User: The target is a NUDIX hydrolase from Actinomycetota, possibly one domain of it, and the binder is a nanobody.

Target: MTYTPPTWPVSVKGVALDRHGRVLLLKNERDEWELPGGRLEPEDPRPEHTVERELHEESGWRVKAGPLLDTWIYQPLPQTRPERRVVIITYGCTVLTPEAEPVVSHEHQQIGLFTAAEVPALTMPDGYKQSIAAWYGRM

Starting nanobody: QVQLVESGGGLVQPRGSLRLSCAASGFLRKIKEISWYRQAPGKEREMVSTIRFRTGTTNYSDSVKGRFTISRDNAKNTVYLHMNSLKPEDTAVYYCNADGEFSEPWGQGTQVTVSS

The two are predicted to dock like this:
Amino acid sequence: MTYTPPTWPVSVKGVALDRHGRVLLLKNERDEWELPGGRLEPEDPRPEHTVERELHEESGWRVKAGPLLDTWIYQPLPQTRPERRVVIITYGCTVLTPEAEPVVSHEHQQIGLFTAAEVPALTMPDGYKQSIAAWYGRM
Amino acid sequence: QVQLVESGGGLVQPRGSLRLSCAASGFLRKIKEISWYRQAPGKEREMVSTIRFRTGTTNYSDSVKGRFTISRDNAKNTVYLHMNSLKPEDTAVYYCNADGEFSEPWGQGTQVTVSS
């Protein structure tokens, strides 16, 4: 019997800024802010496709994925939920529709636009904050 | 958060049929896949069938292939398991499970009993 490697879910996230330099974030069901994006699907030819698709679905923004910013492993909280470790792959994104306001795609989904100065104080996992800072640092 | 509620279980004769329902609510945009699992007394929980929420692609365990069909109604956010040609060995608690981006919520289960 040969080794069967473990499988890992992969989520691809994007740092996208509006024309005023504010980052687009979504509030999840745990009242935490998170970067937009989603699961890498078997049909995705590249991770860039994943984040471009997901940002459009979640916000109506059309974006182009640029450089890979970082990777990290997310573990959801609180502890009473089934634990799932997810590899997060994060891209810096350029918004192709800079005049468009983001549009809530689901009635329970909250969207926020935050300045770089506001991000450190947000209730949000540090991995996302580091990715956001990395994108701002390249500008 | 995602909530899953199963229904449609019951007592059925061998070679009979049942339809189970899994109604999903909450943050459904993050759900990639809904699956049926089952657990017979003294056994480990096993996968029965899966459906990809966005594409409708289906998969089945060998023990149910040809007899069970998974389907969904996007308007009702409900996934069905159509069980035909039921056998006593199909007796179990049936659970639905959602594969979300960061979590795998479970329903509380519905009992299916196939009389011997």

How does the nanobody sit?

Reply: All structures and binding effects here are computed, with no experimental measurements behind them. Numbering is sequential along each chain, not an antibody scheme.

CDR1 lies against target N28, E29, H106 and H108, and its lysines reach target E41, E54 and E58. CDR2 arginines pair with target E41 and E43. In CDR3, D99 and E101 meet target R39, R84 and K13, while F102 rests on a hydrophobic patch.

User: What does R to H at position 29, in CDR1, do?

Reply: It is predicted to be harmless. Histidine keeps arginine's packing on target H106 and adds a hydrogen bond to target Q109, without a clear gain. The parent sequence, meaning the best design so far, stays.

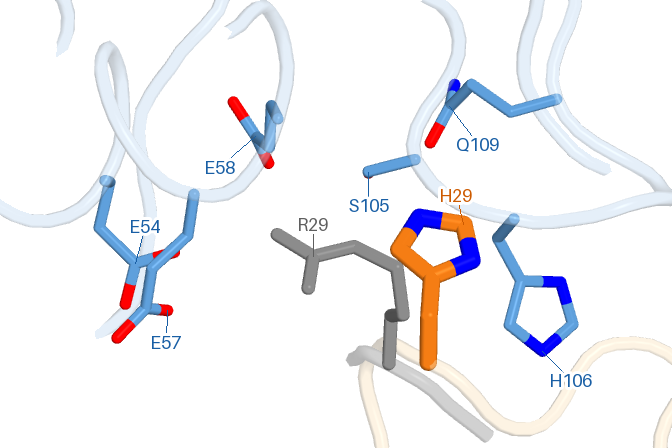
R to H at position 29 near target H106 and Q109, with the old side chain gray, the new one orange and target residues blue. Each close-up shows one of several predicted models, with close polar atoms joined by dashes; some don't hold up in repeat predictions, and the text doesn't count them.

User: And R to H at position 54, in CDR2?

Reply: This candidate is less likely to bind, by the model. R54 forms a salt bridge with target E41, despite lying near target R53. The candidate has no reliable placement, but a shorter, mostly neutral histidine probably cannot replace that bridge.

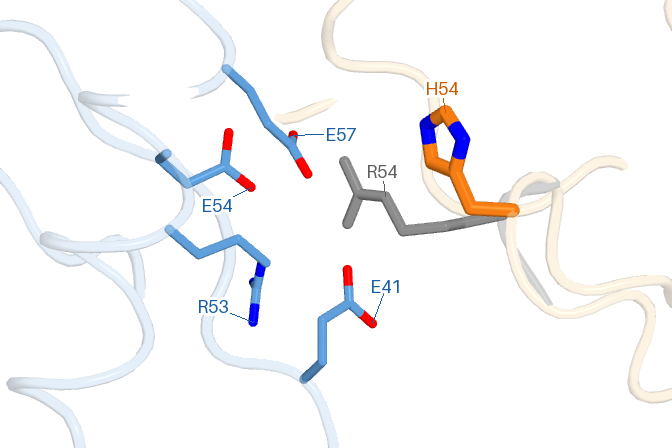
R to H at position 54, laid onto the parent's pose near target E41 and R53.

User: Next door, T to L at position 55?

Reply: The substitution is predicted to be harmful. T55 only grazes target E43, and the model cannot settle on a pose with leucine, so the contacts leave this loss unexplained.

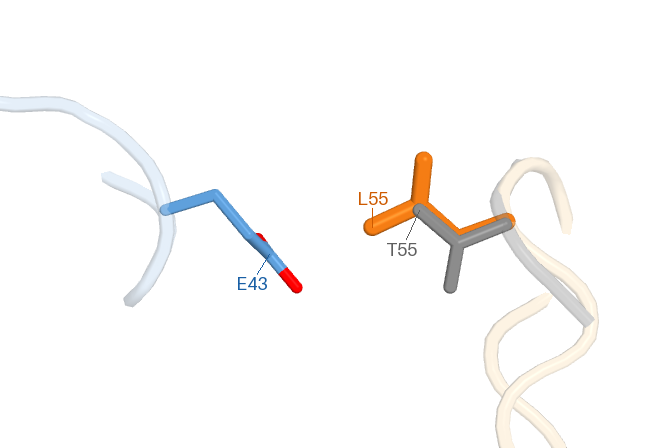
T to L at position 55, overlaid on the parent's pose beside target E43.

User: In CDR3, what about F to L at position 102?

Reply: The model makes binding less likely. F102 lies against target Y74, P76, V86 and I88. The leucine candidate's pose is uncertain; its smaller side chain may cover this patch less well.

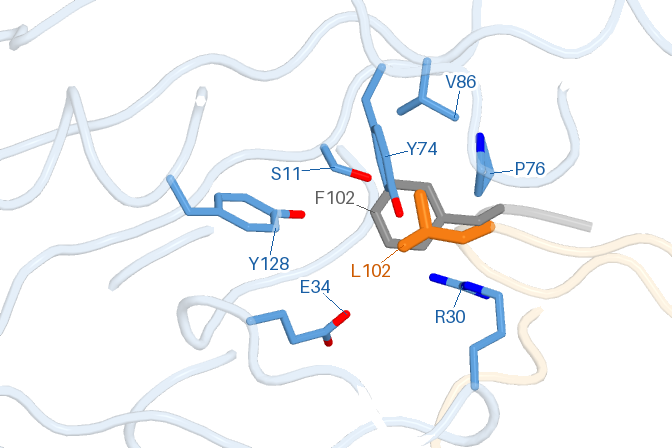
F to L at position 102, with target Y74, P76 and V86.

User: How does E to S at position 101 fare?

Reply: It is predicted to be very harmful. E101 hydrogen-bonds to target S11 and pairs with target K13, though target E34 is close. No dependable pose emerges with serine, which lacks both the charge and the reach for that pairing.

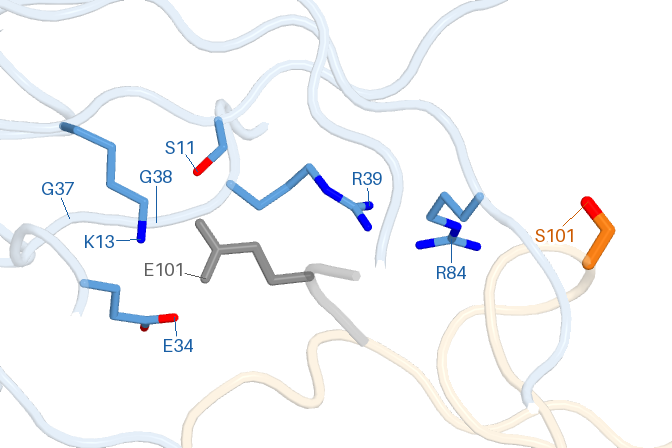
E to S at position 101, placed on the parent's pose near target S11 and K13.

User: Back in CDR1, F to R at position 27?

Reply: Predicted binding is about the same. The ring packs against target N28, E29 and H108. Arginine keeps the E29 contact and hydrogen-bonds to the N28 backbone, perhaps an even trade. It is not carried forward.

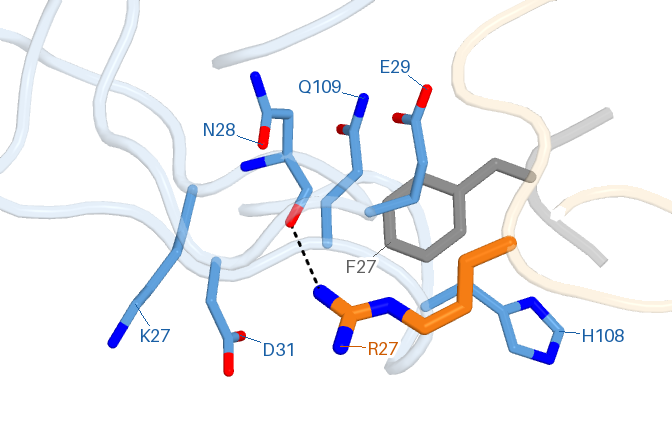
F to R at position 27, among target N28, E29 and H108.

User: What about R to M at position 54?

Reply: This is predicted to be harmful, and the pose becomes uncertain. Methionine is long but cannot form a salt bridge with target E41. Together with histidine, it suggests that positive charge matters here.

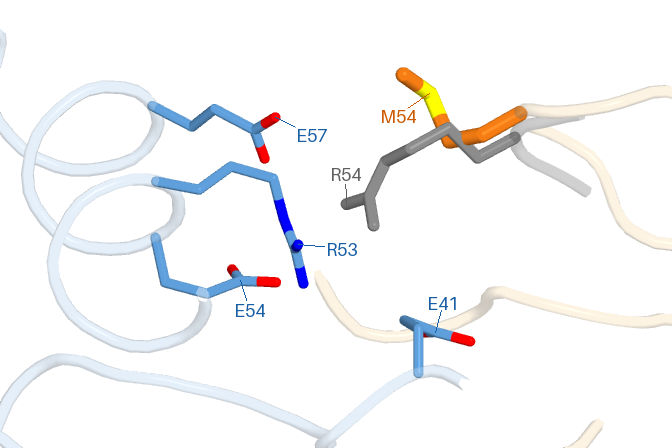
R to M at position 54, set on the parent's pose by target E41 and R53.

User: And L to N at position 28?

Reply: The model finds it harmless. L28 has no steady target contact, and asparagine merely brushes target E29 and H106. Binder F27 loses its packing on target E29 and H108, at no evident cost. The parent sequence is unchanged.

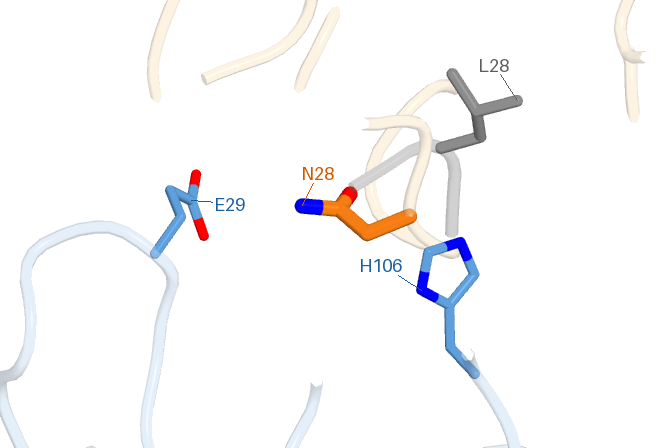
L to N at position 28, near target E29 and H106.

User: What happens with R to K at position 29?

Reply: The candidate is about as likely to bind, by the model, and is not adopted. Lysine retains the charge and the packing on target H106, although binder F27 loses contact with target H108.

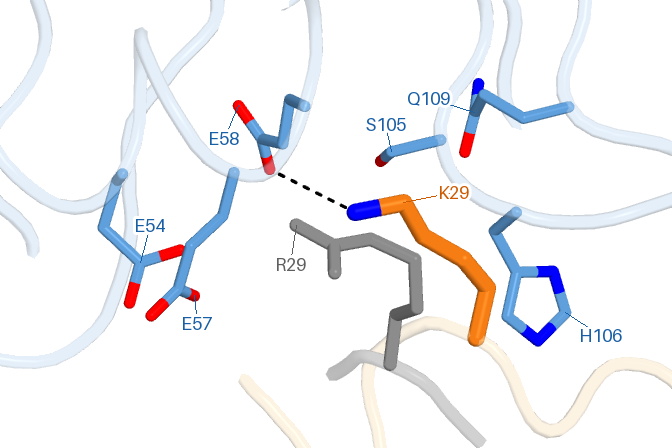
R to K at position 29, with target H106 and Q109.

User: How about F to Y at position 102?

Reply: It is predicted to be harmful, with no trustworthy pose. Tyrosine keeps the ring, but its hydroxyl may fit poorly in the hydrophobic patch around target Y74 and V86.

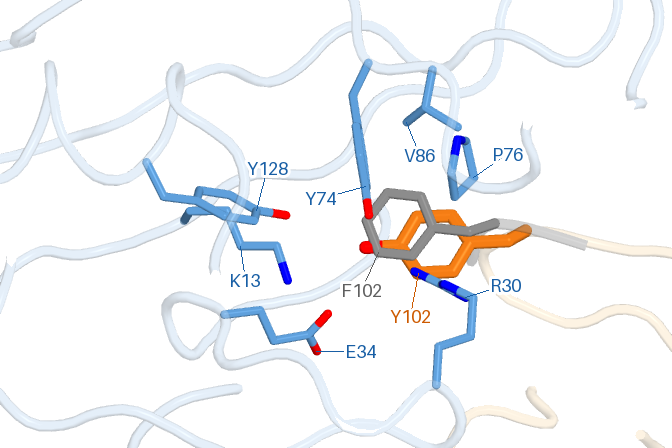
F to Y at position 102, beside target Y74, P76 and V86.

User: And E to I at position 101?

Reply: Binding becomes far less likely in the model, which cannot place the candidate reliably. Isoleucine can neither hydrogen-bond to target S11 nor pair with target K13. As with serine, the missing carboxylate is the likely cause.

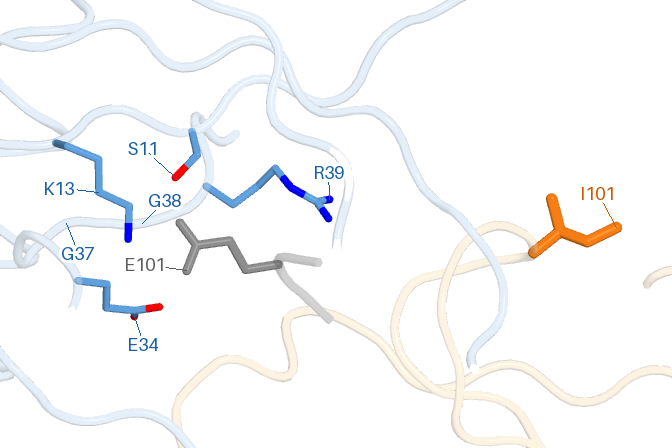
E to I at position 101, superposed on the parent's pose near target S11 and K13.

User: What does G to P at position 26, in CDR1, do?

Reply: It is predicted to be very helpful, and this becomes the parent sequence. Glycine has no steady contact and proline only skims target H108, so the gain may come from restraining the loop's backbone. Binder R29 moves from target H106 toward N28 and K13, and framework V2 now packs on target E29. Binder K30 leaves the like charge of target K13, while binder K32 loses its bridge to target E54.

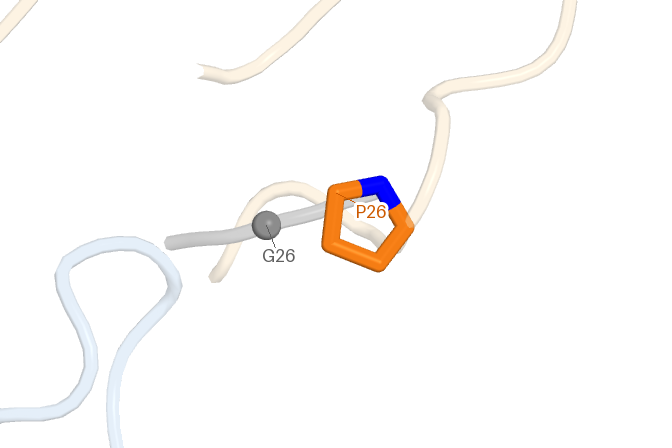
G to P at position 26, with the old binder laid onto the new pose and no target residue close enough to draw.

User: From there, L to T at position 28?

Reply: The prediction is that it is harmful. L28 now packs on target E29, whereas threonine makes only glancing contact with target E29 and H106. The pose shifts: binder R29 gains bridges to target E54 and E57, but binder V2 and F27 lose packing. Unlike in the asparagine candidate's parent, leucine here has a contact to lose, which may explain the difference.

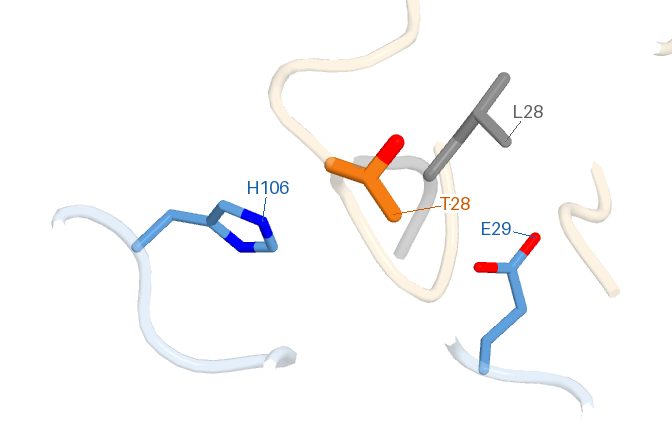
L to T at position 28 near target E29 and H106, with the old binder laid onto the new pose.

User: What about D to N at position 99, in CDR3?

Reply: This candidate is less likely to bind, by the model. Aspartate bridges target R39 and R84; asparagine hardly reaches R39, and binder G100 loses its backbone hydrogen bond to R84. With shape nearly preserved, the lost charge is the probable reason.

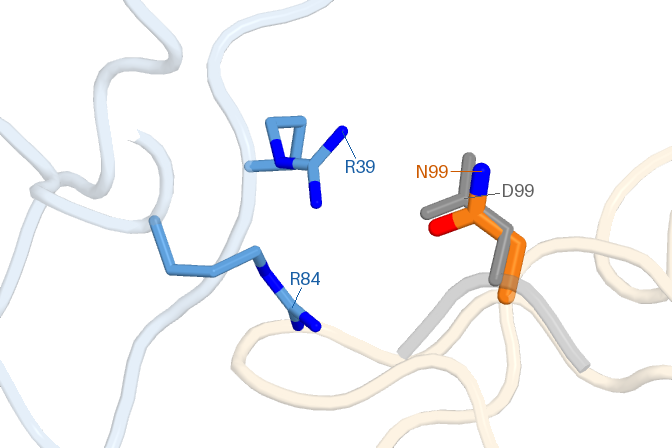
D to N at position 99, with target R39 and R84.

User: And K to V at position 32, in CDR1?

Reply: The substitution is predicted to be helpful and joins the parent sequence. Lysine here packs on target R39, bringing positive charges together. Valine keeps the packing and presumably relieves the repulsion. Binder G100 loses its backbone hydrogen bonds to target R39 and R84, while binder E101 gains one to R39.

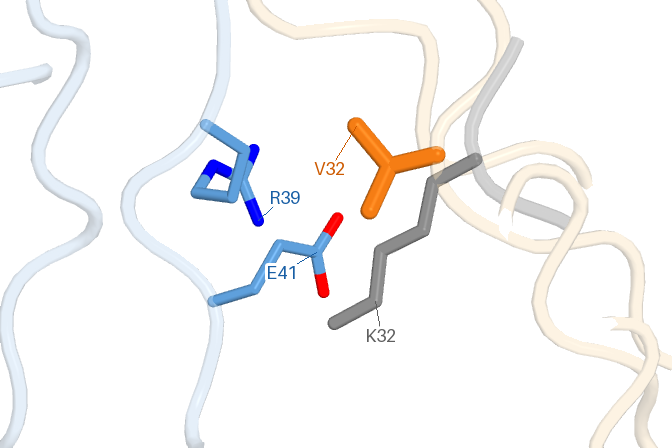
K to V at position 32, by target R39 and E41.

User: How does K to N at position 30 turn out?

Reply: The model predicts it to be harmful. K30 forms salt bridges with E54 and E58 on a target helix. Asparagine offers hydrogen bonds to target E58 and the G37 backbone, apparently a poor exchange, even though binder R54 trades target E43 for bridges to E54 and E57.

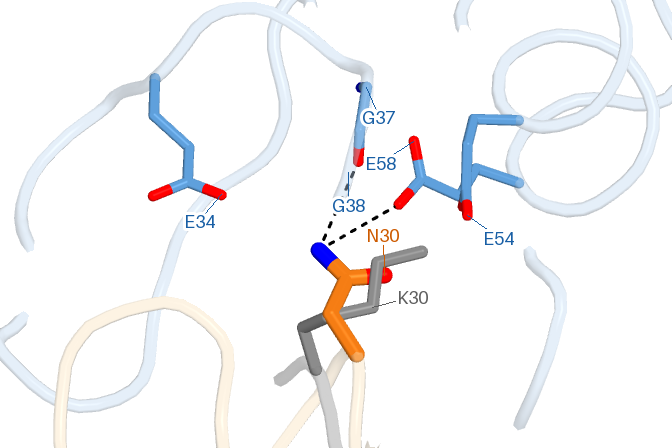
K to N at position 30, near target G37, E54 and E58.

User: What about R to I at position 29?

Reply: It makes binding less likely, by the model. R29 now bridges target E34 and E58 and packs on target L26, N28 and Q109. Isoleucine keeps only the N28 packing and a backbone hydrogen bond to target E29. Histidine and lysine were tolerated when this position just rested on target H106, so its importance seems to depend on the loop's arrangement.

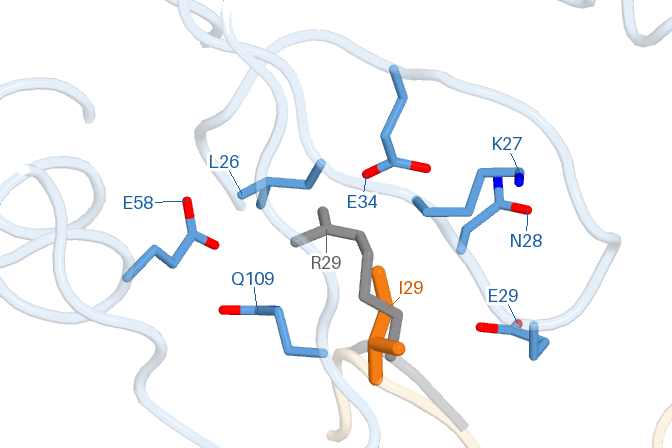
R to I at position 29, among target L26, N28, E34 and E58.

User: And F to I at position 102?

Reply: This is predicted to be very harmful. Phenylalanine contacts target K13, Y74, V86 and I88. The pose shifts, and isoleucine keeps only Y74 of these, meeting target N28, E29, R30 and L77 instead. Along with leucine and tyrosine, this suggests the patch prefers a flat, nonpolar ring.

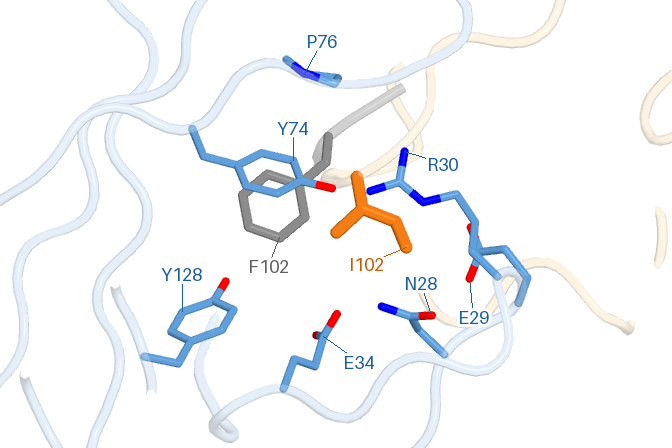
F to I at position 102, with target N28, E29, R30 and Y74.

User: Which design is best overall?

Reply: The one combining G to P at position 26 with K to V at position 32. It is much more likely to bind than the start, by the model, and its predicted interface is confident.

Final nanobody: QVQLVESGGGLVQPRGSLRLSCAASPFLRKIVEISWYRQAPGKEREMVSTIRFRTGTTNYSDSVKGRFTISRDNAKNTVYLHMNSLKPEDTAVYYCNADGEFSEPWGQGTQVTVSS

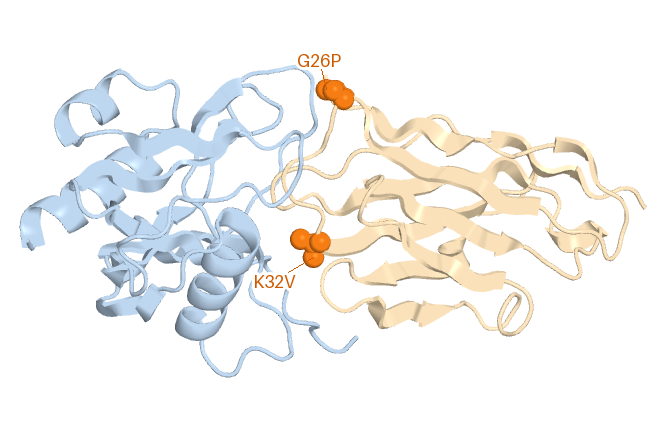
The final complex, with the target pale blue, the binder pale orange and the changed side chains as orange spheres.

User: What does this target want from a binder?

Reply: The predictions favor matched charges beside a hydrophobic anchor. In CDR3, that means acids at 99, for target R39 and R84, and at 101, for target K13 and S11, with phenylalanine at 102 against target Y74, V86 and I88. Long, positive side chains at binder positions 29, 30 and 54 suit the target's glutamates, including E34, E43, E54 and E58.

In CDR1, the model prefers proline at 26, leucine at 28 and neutral valine at 32. It argues against neutralizing the salt bridges, replacing the ring at 102, putting leucine at 55, or leaving a positive charge against target R39.